Edits to a nanobody designed against L-fucose mutarotase

Target, L-fucose mutarotase: MLKGIHPAISPDLLKILAEMGHGDELVLSDAHFPAHQLHHKVVRADGISINSLLTGITPLFEFDTYTEAPLIMMQAVEGDSLDPAVEQSYLQTIKSAVGNVPKLARMDRFAFYERAKQAYAVVITGETAKYGNIIIKKGVTPVK

Starting nanobody (numbered sequentially, not by an antibody scheme): EVQLVESGGGLVQAGGSLRLSCVASGITLSSYENAWYRQPPGNERDWVATIFEDFKAYADSVKGRFTVSRDNAKNTLYLQMNSLEPEDTATYYCWDSDREIWGQGTLVTVSS

The predicted pose of the binder on its target:
């Protein structure tokens, strides 16, 4: 355990966060996401919710400003609907930590899978919310 | 009002090419995900291609043959379809994720 590091952040996840450069992306996936099939670098966060991870990550993570939407979530498939509370809870967690809410875009499920293959890493979590997967894009950390 | 209008569909022989256009009015395409979908006769709508900023992705069945692009000055999404096959026969729809809206569709028929 380190001072200032949230208990939800494993040593492996902390290493990933430090390794990521400007513009690298991290997937925080729900428990059903096919992480091991899609990506060679998977960190497991079994039993941990995405909100708990976001609480720990956001104090350490600068969001990219060179994109219109540094947050990407999955769009519901035709005939299904999104639970707006899932997105709202993630955005509130981020707002509480950084004061502003980065823009969020929705992406088709299969395009999301293709985007996830290009990410720096995938964190498979214990999140059970439908369409609860989120990709976050790292910016430049200011030195002050 | 917000509208997406597809055009460029038609009858083409296998091996041929078509370029589909989707003109947006009432919204700006430049900042969010836009996608092409297709609905083959008697089937559900399938994802074809996505563009989001510099990112492009394609369904496995169309990789190397189809190219998605966007002209922000004309507020228009394009789908260039090369080496068309009979299996590409479908009504093609454009999609804008920000407004969660579909176009009316344009029919592409590929004859063998």
């Amino acid at each position: 355990m380190l001072k200032g590091i949230h208990p939800a952040i494993s040593p492996d996840l902390l290493k990933i966060l430090a390794e990521m450069g400007h513009g690298d992306e991290l997937v925080l996936s729900d428990a059903h996401f096919p992480a091991h099939q899609l990506h060679h670098k998977v960190v497991r966060a079994d039993g941990i919710s995405i909100n708990s991870l976001l609480t720990g990550i956001t104090p350490l993570f600068e969001f990219d400003t060179y994109t219109e939407a540094p947050l990407i979530m999955m769009q519901a498939v035709e005939g299904d609907s999104l639970d707006p509370a899932v997105e709202q809870s993630y955005l509130q967690t981020i707002k509480s930590a950084v004061g502003n809410v980065p823009k969020l875009a929705r992406m088709d499920r299969f395009a999301f899978y293709e985007r996830a293959k290009q990410a720096y890493a995938v964190v498979i979590t214990g999140e059970t919310a439908k369409y609860g997967n989120i990709i976050i894009k790292k910016g430049v950390t200011p030195v002050k | 009002e917000v509208q997406l209008v597809e055009s460029g569909g038609g009858l083409v022989q296998a091996g041929g090419s078509l370029r589909l256009s989707c003109v947006a009015s009432g919204i700006t395409l430049s900042s969010y995900e836009n996608a092409w979908y297709r609905q083959p006769p008697g089937n559900e709508r399938d994802w074809v291609a996505t563009i989001f900023e510099d990112f492009k992705a394609y369904a496995d069945s169309v990789k190397g043959r189809f190219t998605v692009s966007r002209d922000n000055a004309k507020n228009t999404l394009y789908l260039q379809m090369n080496s068309l096959e009979p299996e590409d026969t479908a009504t093609y729809y454009c999609w804008d994720s920000d407004r969660e809206i579909w176009g009316q569709g344009t029919l592409v028929t590929v004859s063998s």

All structures and binding changes described here were computed, not observed in experiments.

The first step, F52Y, scored below the starting design. F52, in the nanobody's CDR2, had rested against target residues A69, I72, A105, M107 and R115. Tyrosine hydrogen-bonded to the A69 backbone but lost A105, suggesting that a hydroxyl was a poor trade in this largely nonpolar patch.

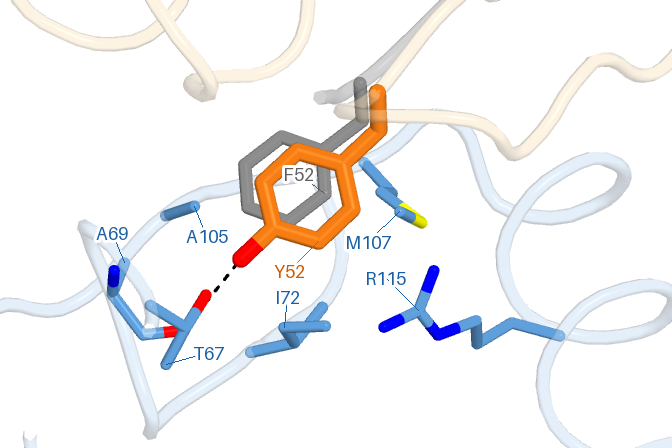
F52Y near target A69, I72 and M107, with the old side chain gray, the new one orange and target residues blue. The close-ups each come from a single predicted structure, whose polar contacts are dashed; only those that persist from model to model count as bonds in the text.

With F52A, the modelled interface deteriorated. Alanine only grazed target R115 and gave up the ring's other contacts, probably leaving the hydrophobic patch uncovered.

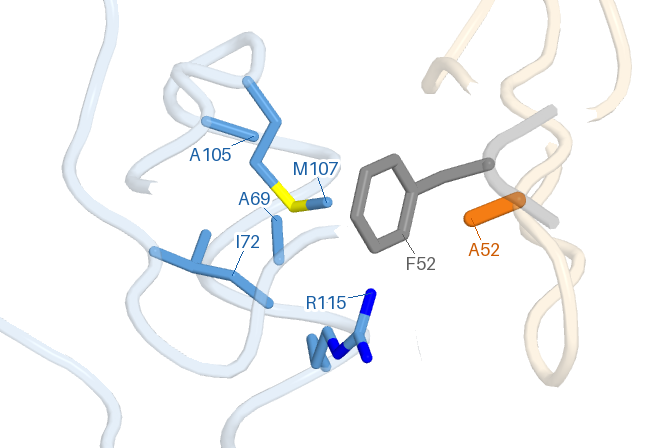
F52A beside target I72, A105, M107 and R115.

S97Y was expected to reduce affinity. This CDR3 serine had lain at the fringe of target Q75 and R106, whereas tyrosine leaned on D108. The added packing did not explain the decline, and the starting design remained the current lead.

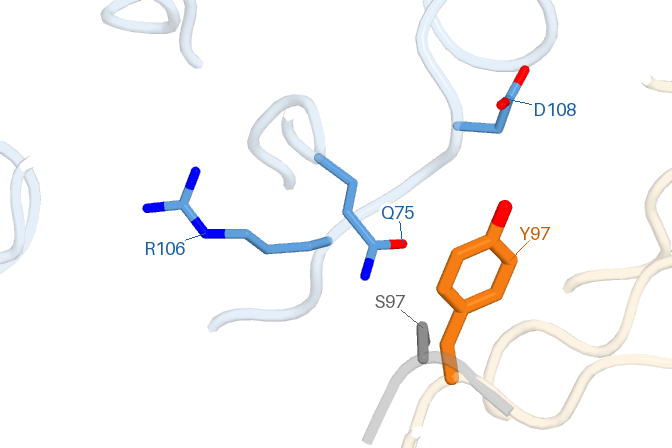
S97Y with target Q75, R106 and D108.

Y32F+F52K+S97V was predicted to destabilize the complex greatly. The model could no longer place the nanobody reliably, so the new contacts were unknown. Y32 and S97 had been marginal, making the charged lysine near target I72 and M107 the likeliest cause, although it was not tested alone.

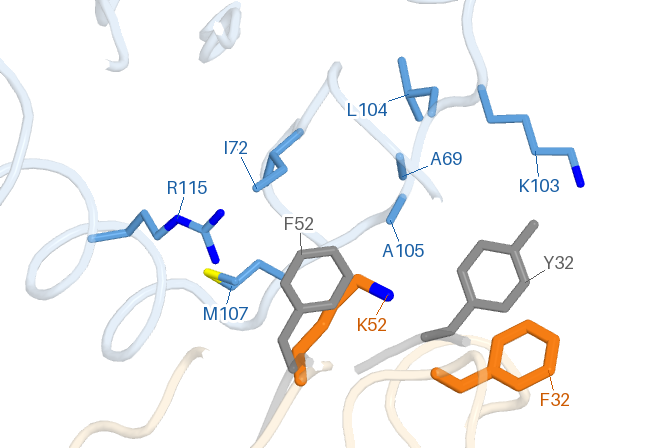
F52K and Y32F near target I72, K103, A105 and M107.

E33Y scored far below the current lead. The CDR1 glutamate had just brushed target R106, M107 and D108, and the variant had no dependable binding mode. There may have been too little room for an aromatic ring.

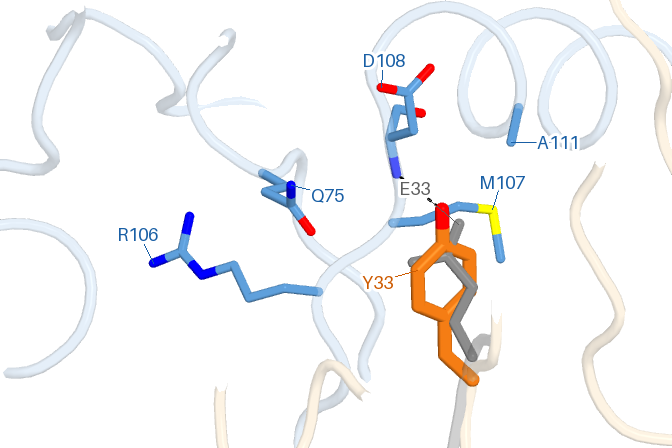
E33Y beside target R106, M107 and D108.

The modelled interface deteriorated sharply with F55G. In CDR2, F55 had covered target M107 and the helix residues E114, R115 and Q118. Glycine left the docking uncertain, presumably because it removed that broad surface and made the loop more flexible.

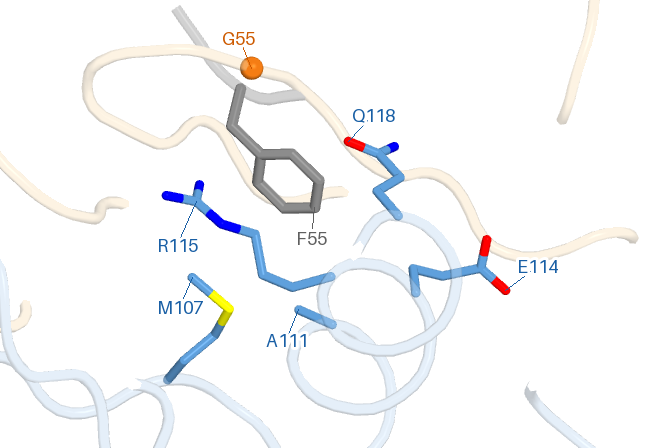
F55G, laid onto the earlier design's pose, with target M107, E114, R115 and Q118.

Y32S was expected to enhance affinity and became the current lead. The CDR1 tyrosine had scarcely reached target K103, and serine made no lasting contact, so the benefit appeared indirect. The backbone of nanobody S31 gained a hydrogen bond to K103, F52 exchanged target A105 for E68, and nanobody D60 no longer sat near the like charge of target E114. Removing the ring may have let the nanobody settle differently.

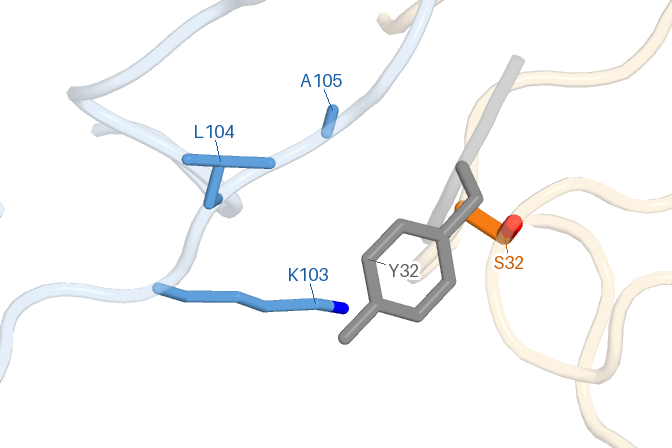
Y32S beside target K103, L104 and A105.

F55W scored far below the new lead. Tryptophan kept the phenylalanine's partners, reached target A111 and hydrogen-bonded to Q118. Elsewhere, however, the bond from nanobody S31 to target K103 disappeared, and nanobody E33 came close to target D108. Repulsion between these acids may have contributed, but the contacts did not fully account for so large a drop.

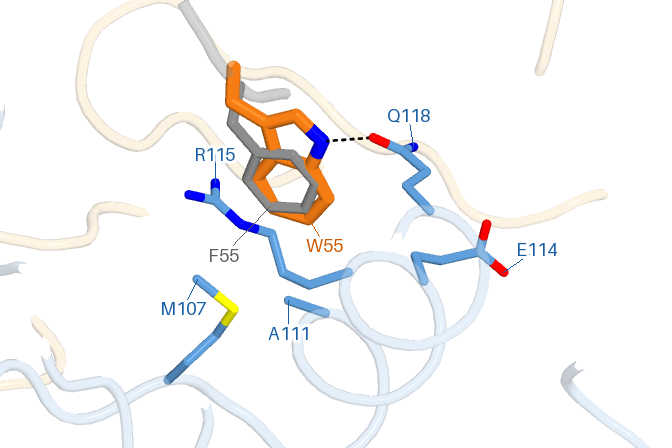
F55W against target M107, A111, E114, R115 and Q118.

E100A left predicted affinity essentially unchanged and was not kept. The CDR3 glutamate had no stable partner, while alanine touched target Q75. Nanobody E33 again approached target D108 and S31 again lost its bond, so those shifts were not always costly overall.

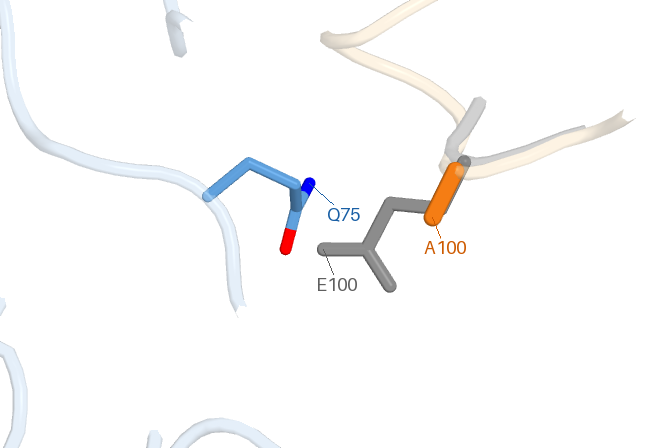
E100A near target Q75, with the old binder laid onto the new pose.

E33S+F55W+D98N was predicted to stabilize the complex and replaced the current lead. W55 made the same contacts as when introduced alone, but position 33 now held a small, neutral residue, lightly touching target R106, M107 and D108. In CDR3, D98N traded a salt bridge with target K103 for a hydrogen bond to the R106 backbone, and nanobody T50 gained a bond to D108. Removing the acid beside D108 may have made tryptophan acceptable, though no single edit could be credited.

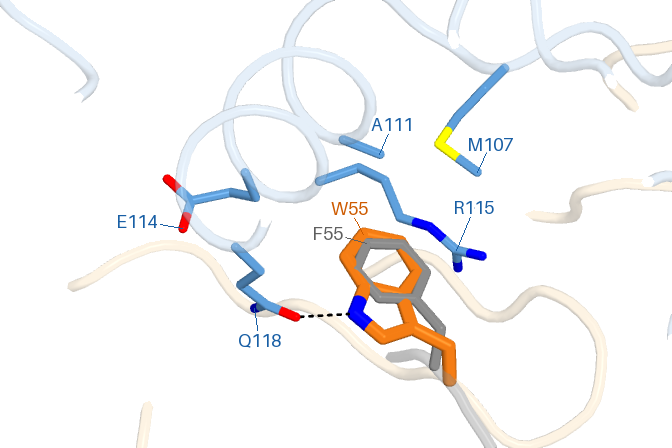
F55W, from the combined edit, with target M107, A111, E114, R115 and Q118.

After S33N, the modelled interface deteriorated. Asparagine replaced the serine's light contacts with a hydrogen bond to the target R106 backbone. Meanwhile, nanobody T50 lost its bond to target D108, W47 left E114 and F52 left A105. The larger side chain seemed to gain its bond by displacing its neighbors.

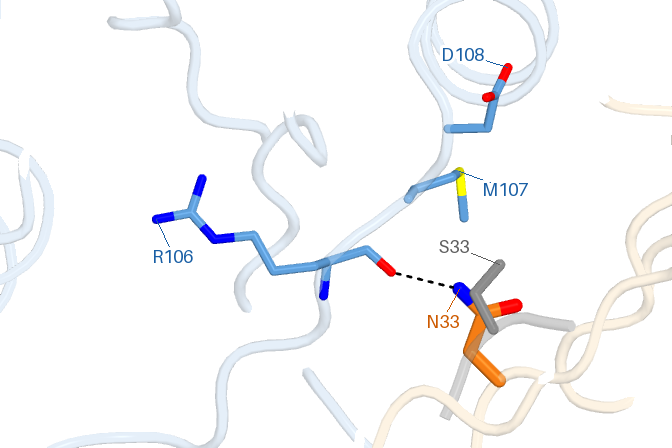
S33N beside target R106, M107 and D108.

T50K+F52W+N98S was expected to reduce affinity severely, and it yielded no trustworthy arrangement of the chains. The edits removed the side chains bonded to target D108 and the R106 backbone, and enlarged the ring facing A105 and M107. Crowding by lysine or tryptophan was plausible, but their effects could not be separated.

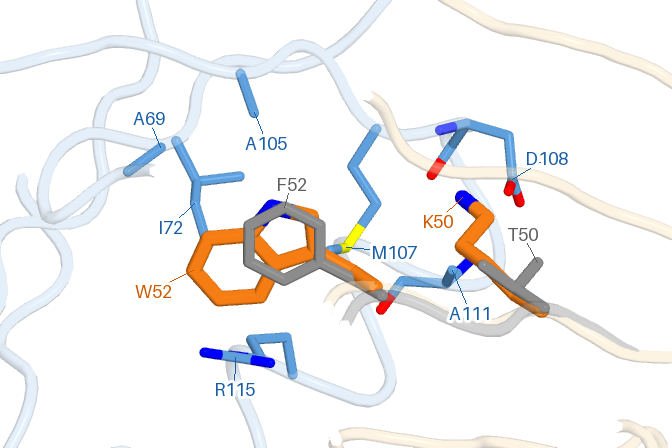
F52W and T50K, laid onto the earlier design's pose, near target A105, M107, D108 and A111.

F52L scored above the current lead and was carried forward. In that lead, F52 had packed only against target A105 and M107; leucine kept both and also reached I72. Nanobody S33 settled against M107, although S97 lost a bond to that residue's backbone. A branched aliphatic chain apparently fitted this patch more closely than a flat ring.

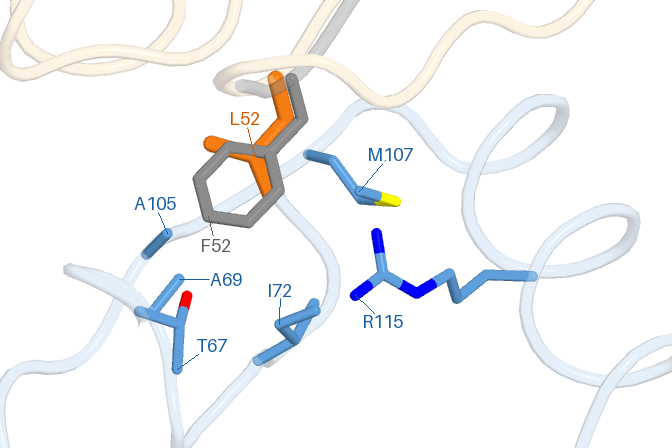
F52L among target I72, A105 and M107.

L52I+S97N+E100N scored about level with the current lead and was set aside. Isoleucine retained target M107 but lost I72 and A105. N97 kept the serine's backbone bond to target Q75, packed against R106 and M107, and bonded to the backbone of D108 instead of R106. N100 touched Q75 as glutamate had. Gains in CDR3, and a new bond from nanobody Y37 to D108, may have offset thinner packing at position 52.

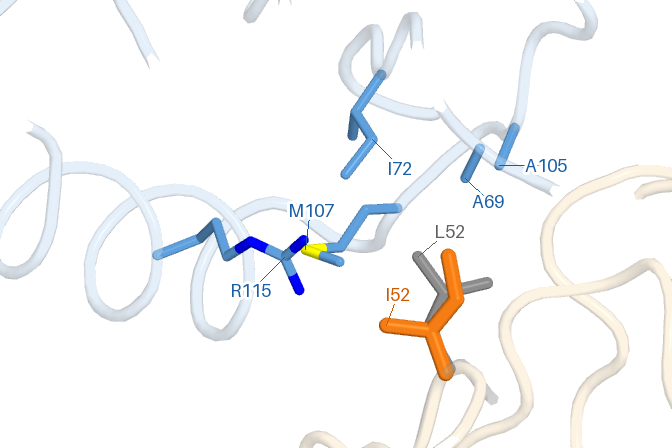
L52I, from the combined edit, beside target I72, A105 and M107.

L52F+W55F+E100R was predicted neither to stabilize nor to destabilize the complex appreciably, and the lead stayed as it was. F52 added target E68 and A69 to the leucine's contacts, while F55 gave up A111 and the hydrogen bond to Q118. R100 bonded to target Q75 and the A76 backbone, and nanobody R45 formed a salt bridge with target E78. These polar gains may have balanced the two reversions.

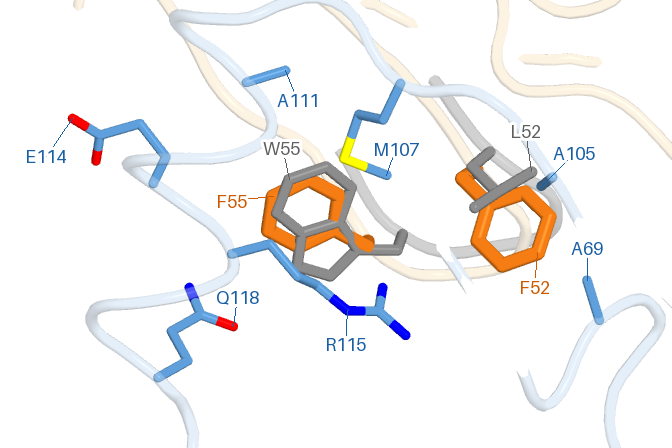
W55F and L52F with target A69, A105, M107, E114 and Q118.

L52Y was expected to reduce affinity. Tyrosine kept target A105 and M107 but not I72, and nanobody S33 slipped away from M107. As in the first step, a polar-tipped ring seemed ill suited to this site.

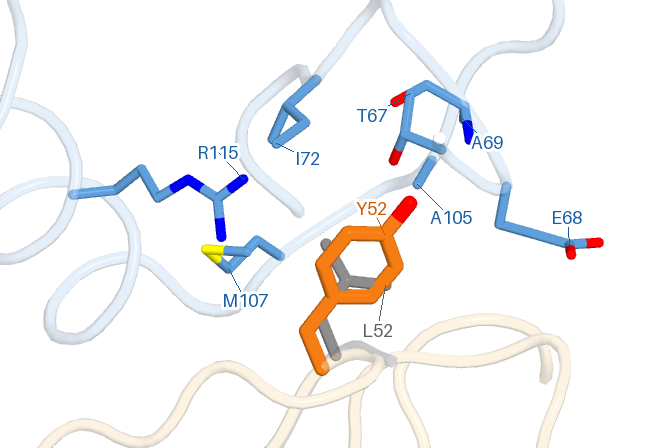
L52Y near target I72, A105 and M107.

The modelled interface deteriorated drastically with L52S, and no credible docking remained. A short, polar side chain presumably could not replace leucine against target I72, A105 and M107, in keeping with the earlier loss with alanine.

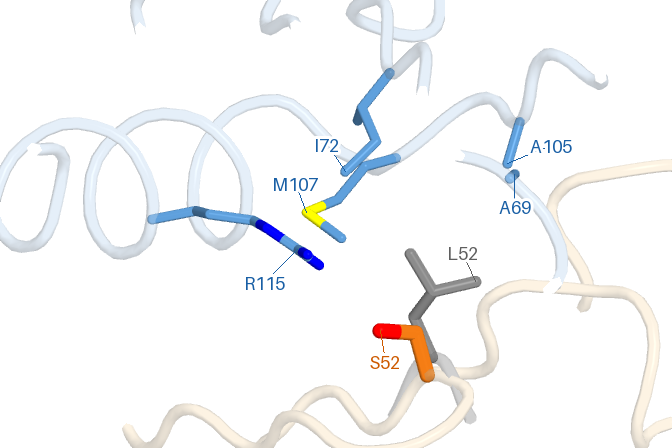
L52S with target I72, A105 and M107.

The best design overall carried Y32S+E33S+F52L+F55W+D98N. It scored far above the starting nanobody, and its interface was modelled with confidence.

Final nanobody: EVQLVESGGGLVQAGGSLRLSCVASGITLSSSSNAWYRQPPGNERDWVATILEDWKAYADSVKGRFTVSRDNAKNTLYLQMNSLEPEDTATYYCWDSNREIWGQGTLVTVSS

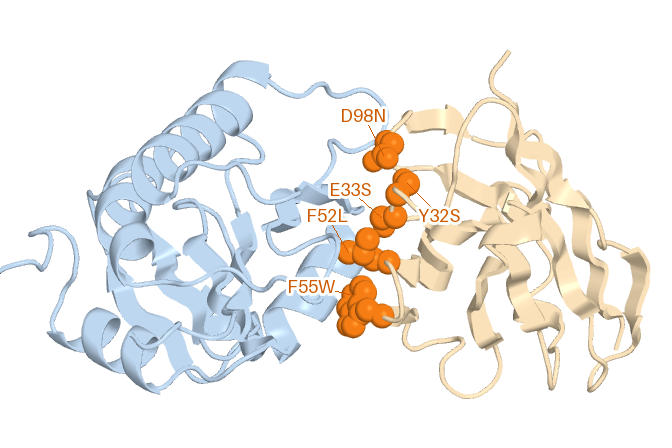
The final complex, with the target pale blue, the nanobody pale orange and side chains that differ from the start as orange spheres.

Overall, the predictions favored an interface centered on CDR2, with nanobody positions 52 and 55 both meeting target M107. Position 52 called for a medium-sized hydrophobic side chain against target I72 and A105, with leucine preferred and phenylalanine workable. Position 55 called for an aromatic ring over the target helix at E114, R115 and Q118. Tryptophan was accepted there alongside E33S+D98N, but was strongly disfavored without them.

Around this core, the best design used nanobody W47 and T50 to hydrogen-bond to target D108 and pack against A111, and E53 to bond to T67 and the E68 backbone; of these, only T50 was edited, and never alone. In CDR3, W95, S97 and E100 met target Q75, with position 100 appearing tolerant of change. In CDR1, the models favored small serines at 32 and 33, the latter introduced only in combination.

The predictions argued against alanine, serine or tyrosine at nanobody position 52, glycine at 55, tyrosine or asparagine at 33, and tyrosine at 97. A new hydrogen bond was not enough to raise predicted affinity when it came at the expense of neighboring contacts.